# A nanobody against an AraC family regulator

A proline, exposed on a helix beside two aromatic residues, marks this site on an AraC family transcriptional regulator from Bacillota. The binder was a 126-residue nanobody, numbered sequentially along its chain. All structures and effects on binding here are a model's predictions, not measurements.

Target: MLRCFKNITGQSPFEYLKNYRLRNTAYMIKNTSDSINAICGLCGFDDHSYFSKAFKEAYGCSPRDFRK

Starting nanobody: QVQLQESGGGLVQAGGSLRLSCAASERTFSIKLMGWFRQGPGKEREFAAAINDTGDFIYYADSVKGRFTISRDNDKNTVYLQMNSLKPDDTAVYYCAAESPGKFSGSNEESVYGYWGQGTQVTVSS

Predicted complex (target, then binder):
Amino acid sequence: MLRCFKNITGQSPFEYLKNYRLRNTAYMIKNTSDSINAICGLCGFDDHSYFSKAFKEAYGCSPRDFRK
Amino acid sequence: QVQLQESGGGLVQAGGSLRLSCAASERTFSIKLMGWFRQGPGKEREFAAAINDTGDFIYYADSVKGRFTISRDNDKNTVYLQMNSLKPDDTAVYYCAAESPGKFSGSNEESVYGYWGQGTQVTVSS
């Protein structure tokens, strides 16, 4: 069966890019020792407060707690 | 630094078709999202279409859905916009855009596109 929806989750391009970059941060948090602040910048988030809020909305916990 | 160059614009009669191309100066397979924006006479620039690197995410503005098809050829570092069933309201300068690192602040959806072409004029006569 072909995928019948181009925006299967209803994601806008903005939301798509946000979620993609958040997945990259989650990977780096689990697989590296880099600081949360460094990971934020490396994955393309300019605003640490925005990043922390977006991460918590997506993963249910803060970036710091996710590392634990 | 990515440089984007659009081509394929021109004058076409209503009901006609055009295919726009956007060539990138460097490999684009690391760029997750590329898209097309347009600015009609006296209007603000608006989103038209976007595609990710693999082509499994594609999104269209309601105003072009079903008439425009975006595609991407990573071997040629090129994104295309096939425009069918053109209307006078489609008259605009069409801009190619690519996402850039460090632009995601959450304040403006256009802000994630840090690389822009110079634009190509599309004029649809009645």

The site ran from the target's Q11 and S12, through helical P13, F14, Y16, L17 and R21, to a loop around G44–D46. All mutations were in the nanobody, each made on the best design so far.

## 1. L33→F/I58→W

L33 in CDR1 rested on the target's P13 and Y16, while I58 in CDR2 made no steady contact. Owing to these mutations, the predicted complex weakened greatly. No reliable pose emerged, and either larger ring could have been responsible.

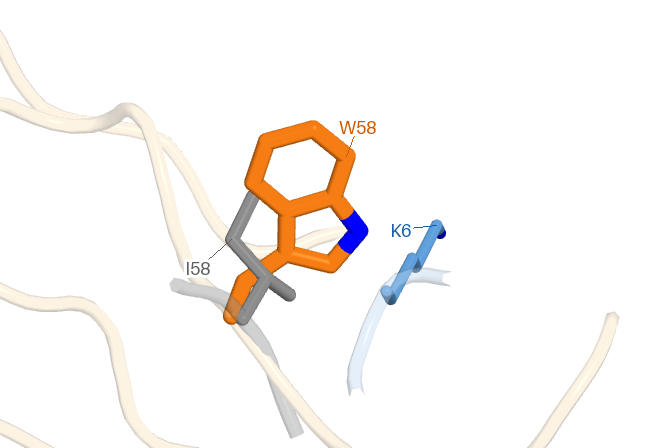
I58→W laid onto the earlier pose near K6, with the old side chain gray, the new one orange and target residues blue. In every panel, a dashed line is a polar contact in that particular model; a bond that most other predictions lack is treated as absent in the text.

## 2. Y59→V

Y59 in CDR2 lay across the target's Q11, S12 and P13. This variant was predicted to bind much like the starting design. Valine reached only P13, and the binder's E109 gained a hydrogen bond to the target's F14 backbone. The ring seemed dispensable, but tyrosine stayed.

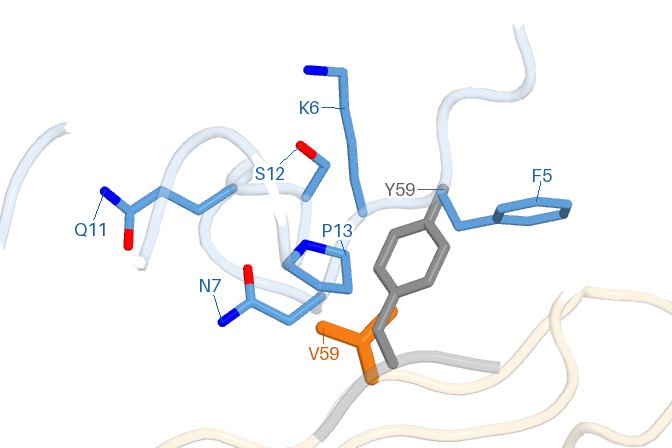
Y59→V near the target's Q11, S12 and P13.

## 3. K32→W

K32 in CDR1 leaned against the target's Y20. With tryptophan there, the modelled interaction was strongly disfavoured. The nanobody had no convincing placement, perhaps because a rigid indole could not fit where a flexible lysine had.

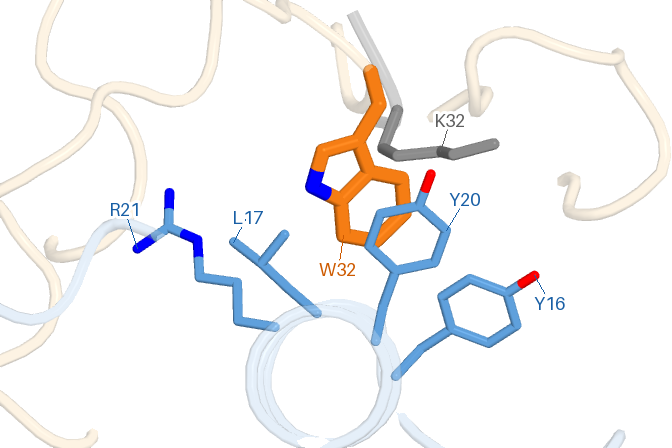
K32→W beside the target's Y16, L17, Y20 and R21.

## 4. Y59→P

This variant again replaced the tyrosine covering the target's Q11–P13. Binding was predicted to be looser, and the pose was uncertain. Since valine had been tolerated, I suspect the backbone: proline lacks an amide hydrogen and can disrupt a strand.

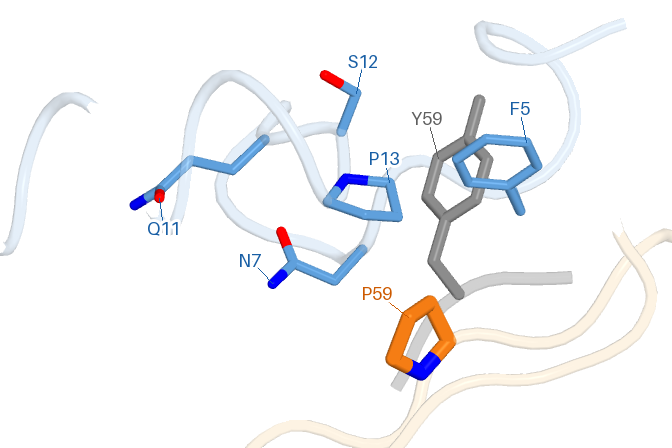
Y59→P near the target's Q11, S12 and P13.

## 5. I58→A/E99→Y

I58 had no lasting contact, whereas E99 in CDR3 touched the target's L17 and formed a salt bridge with R21. The pair weakened the computed complex, leaving no dependable pose. Losing the charge opposite R21 was a plausible cause, though the alanine may have contributed.

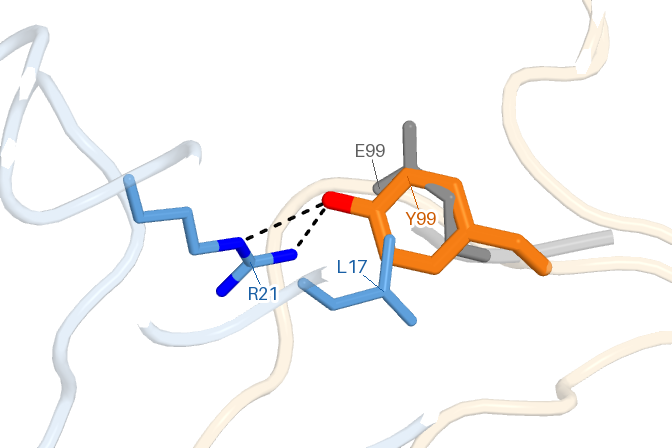
E99→Y beside the target's L17 and R21.

## 6. F57→V/E99→Q

F57 in CDR2 covered the target's Q11, P13 and Y16, and E99 paired with R21. This variant was predicted to bind far more loosely, without a settled pose. It removed both an aromatic surface and a charge, so their costs could not be separated.

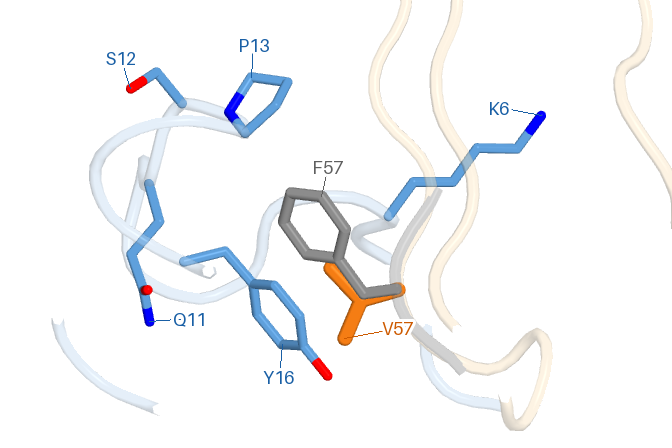
F57→V laid onto the earlier pose, near the target's Q11, P13 and Y16.

## 7. S100→D

S100 in CDR3 hydrogen-bonded through its backbone to the target's R21. With aspartate, the modelled interaction was favoured, and this became the best design so far. That bond remained, the backbones of binder P101 and K103 also engaged R21, and the F104 backbone bonded to the target's D46. Aspartate probably acted indirectly, by shaping the loop.

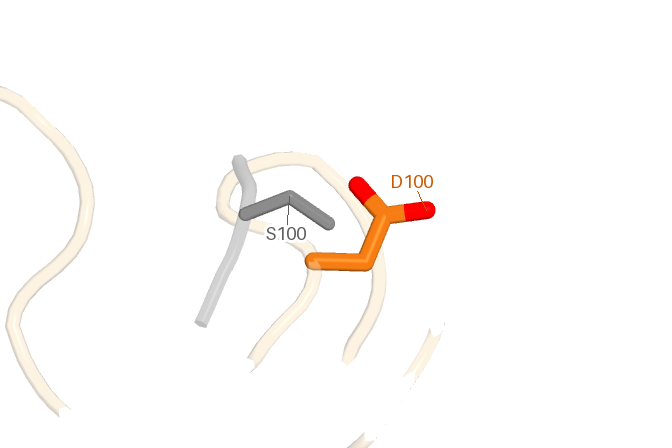
S100→D, with no target residue close enough to draw.

## 8. L33→I

L33 sat against the target's P13 and Y16. Predicted binding was essentially indistinguishable from the best design so far. Isoleucine kept Y16 but lost P13, suggesting that a similarly sized aliphatic residue sufficed. Leucine was retained.

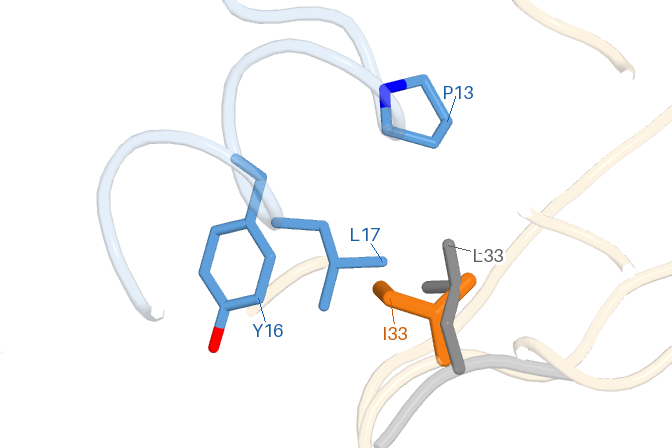
L33→I beside the target's P13, Y16 and L17.

## 9. D100→S/G102→I

The D100 backbone bonded to the target's R21, and G102 in CDR3 only grazed R21, G44 and D46. Together, the mutations weakened the predicted complex. The I102 backbone bonded to R21 as that of P101 let go, and binder K32 gained Y16 and L17. Undoing the helpful aspartate could explain the loss, leaving isoleucine's effect unknown.

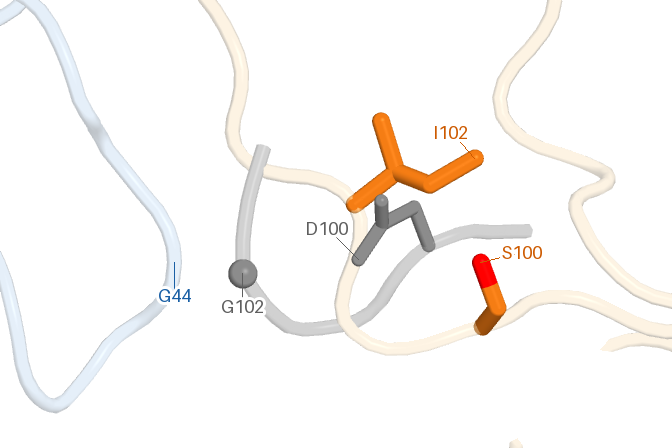
D100→S/G102→I near the target's G44.

## 10. F57→Y/G102→R

F57 now rested on the target's P13 and Y16, while G102 skirted R21, G44 and D46. This variant was predicted to bind more tightly, and both mutations were carried forward.

Y57 kept the ring contacts and added hydrogen bonds to the target's Q11 and S12 backbone, while R102 remained peripheral. Binder K32 gained Y16 and L17, and P101 lost its bond to R21. The hydroxyl was an attractive explanation, but neither mutation was tested alone.

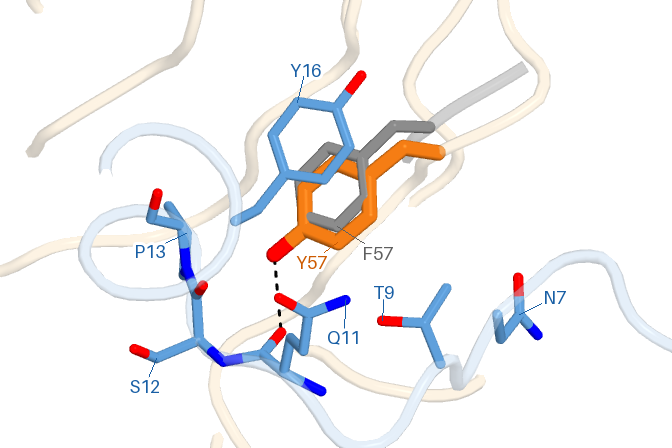
F57→Y beside the target's Q11, S12, P13 and Y16.

## 11. G106→P/E109→F

In CDR3, G106 brushed the target's F14 and Y50, while E109 lay against F14 and hydrogen-bonded to its backbone and to S12. The modelled interaction was disfavoured. P106 met Y50 and F109 covered P13 and F14, but the glutamate's bonds disappeared, and binder K103 and F104 lost contacts with D46. The added packing apparently did not repay those losses.

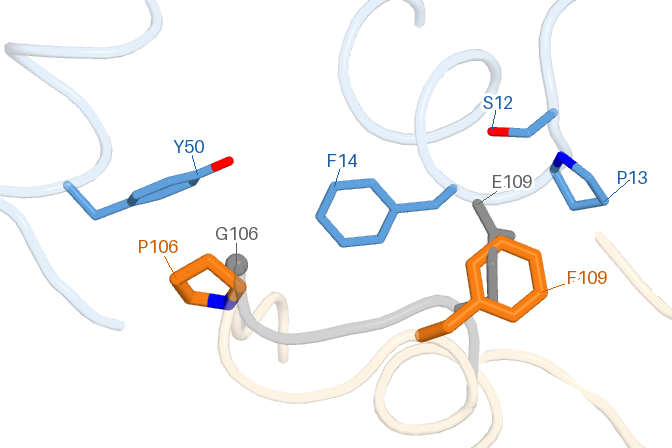
G106→P/E109→F near the target's S12, P13, F14 and Y50.

## 12. F104→Y/E109→F

F104 in CDR3 nestled among the target's F14, L17, K18, R21, F45 and Y50, its backbone bonded to G44 and D46. E109 engaged S12 and F14. Binding was predicted to be far looser. F109 again covered P13 and F14, but Y104 retained only F45. That suggested displacement from the pocket, although both mutations could have mattered.

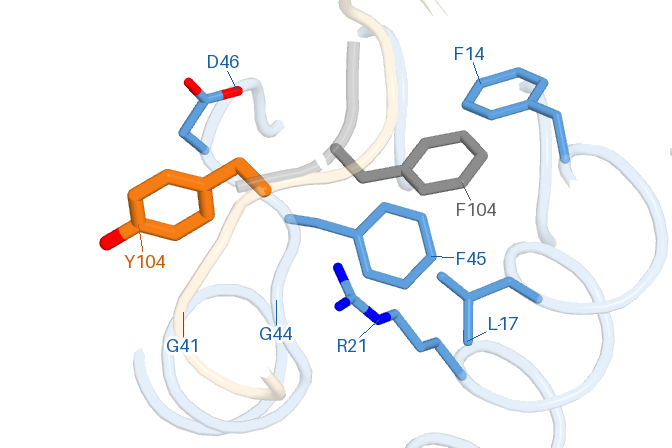
F104→Y among the target's F14, L17, R21, F45 and D46.

## 13. V112→F

V112 in CDR3 touched the target's F14 and L17. Phenylalanine strengthened the predicted complex and was kept. Its ring also reached P13, and binder F104 gained a backbone-to-backbone bond with D46, though E109 lost its bond to F14. The larger side chain probably covered this hydrophobic patch more fully.

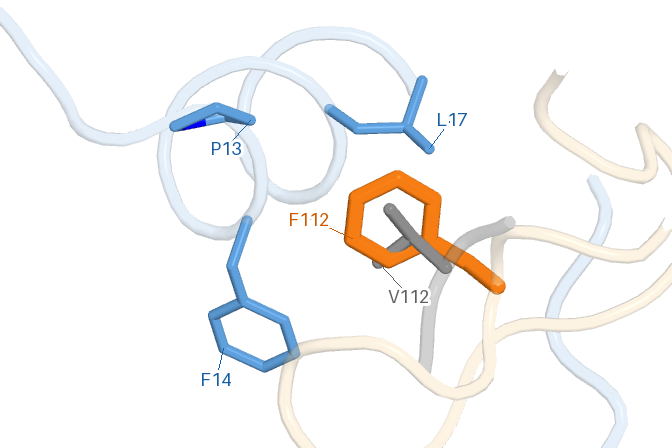
V112→F against the target's P13, F14 and L17.

## 14. D100→E

D100 bonded to the target's R21 through its backbone. With glutamate, the nanobody was predicted to bind more loosely. The contacts did not explain this: that bond survived, P101 regained R21, and R102 reached the target's L42. With charge unchanged, aspartate's shorter length may have suited the loop.

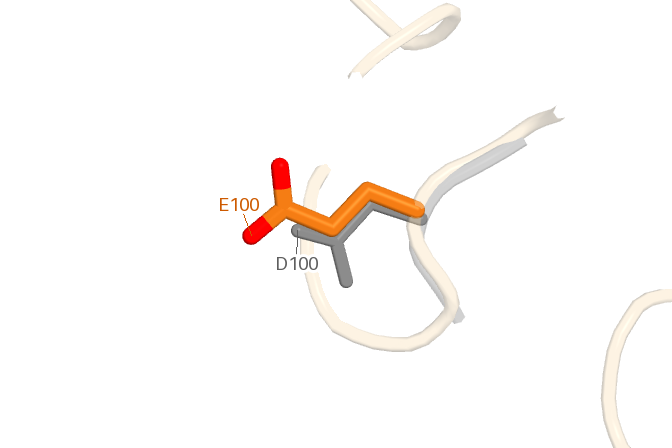
D100→E, with no target residue within drawing distance.

## 15. L33→F

L33 still lay on the target's P13 and Y16. Under this single mutation, the computed interaction was strongly disfavoured. F33 touched the same residues, but binder K32 lost Y16 and L17, and framework A50 lost P13. The ring probably pushed its neighbours off the helix, which could also explain the first variant.

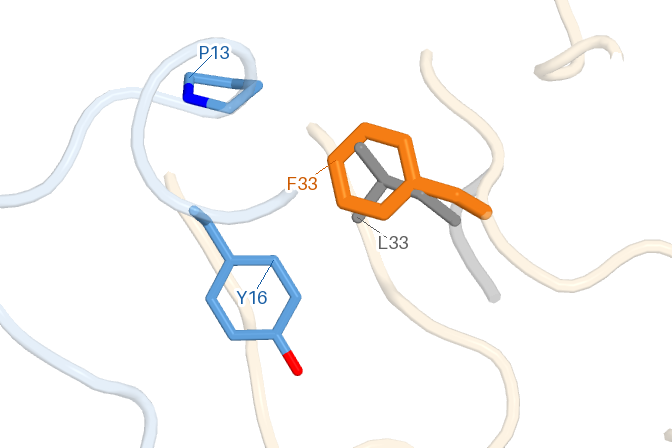
L33→F beside the target's P13 and Y16.

## 16. P101→Q

P101 in CDR3 had only glancing contact with the target's R21, C43 and G44. Predicted binding was about the same as for the best design so far. Glutamine was equally peripheral, so this side chain probably mattered little. Proline stayed.

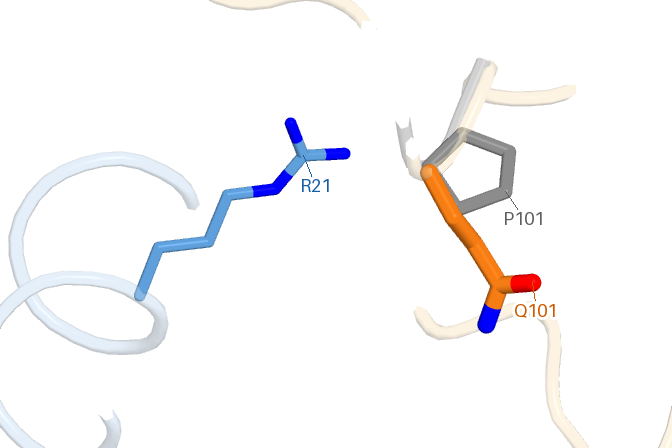
P101→Q near the target's R21.

## 17. F104→Y

F104 filled the pocket between the target's helical F14, L17 and K18 and its F45 and Y50. Tyrosine alone greatly weakened the modelled complex. It touched only G44, F45 and D46, the backbone bonds from positions 103 and 104 to that loop vanished, and F112 lost P13. The pocket presumably could not accommodate a hydroxyl.

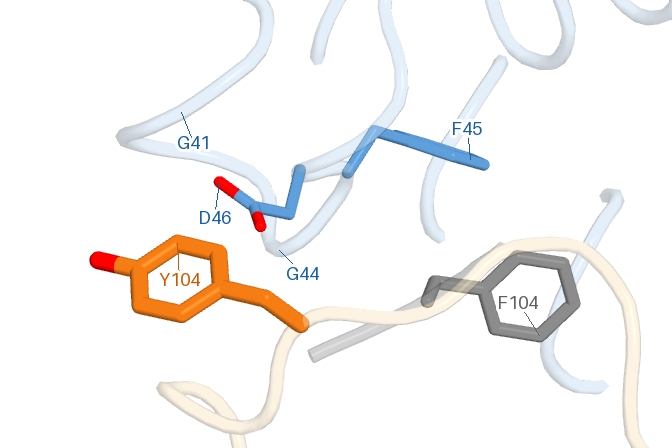
F104→Y near the target's G44, F45 and D46, with the old binder laid onto the new pose.

## 18. D100→Y/E109→L

D100 held its backbone bond to the target's R21, and E109 rested on F14. This variant was predicted to bind far more loosely, with no trustworthy pose. Both positions lost a carboxylate, and either change might have unsettled CDR3.

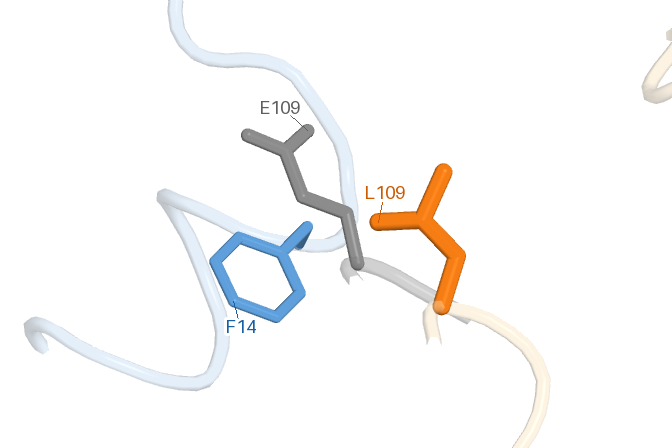
E109→L beside the target's F14.

## What this target wants

The best design came from variant 13 and carried F57→Y/S100→D/G102→R/V112→F. It was predicted to bind far better than the start, with a confidently modelled interface.

Final nanobody: QVQLQESGGGLVQAGGSLRLSCAASERTFSIKLMGWFRQGPGKEREFAAAINDTGDYIYYADSVKGRFTISRDNDKNTVYLQMNSLKPDDTAVYYCAAEDPRKFSGSNEESFYGYWGQGTQVTVSS

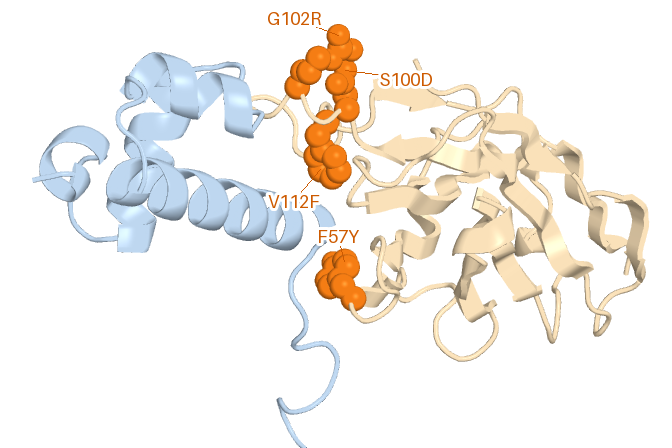
The final complex, with the target pale blue, the binder pale orange and the mutated side chains as orange spheres.

The predictions favoured hydrophobic coverage of the target's P13, F14, Y16 and L17, with size matched to each position. The binder needed phenylalanine in the pocket at 104, preferred phenylalanine to valine at 112, and accepted leucine or isoleucine at 33. Around these, they favoured aspartate at 100, with the CDR3 backbone bonding to the target's R21, G44 and D46. Tyrosine at 57, the E99 salt bridge and E109 also looked worth keeping, although those positions were only changed in pairs.

Valine at 59 and glutamine at 101 were tolerated. The changes to avoid were a hydroxyl on the ring at 104, tryptophan at 32, phenylalanine at 33, proline at 59 and a longer acid at 100.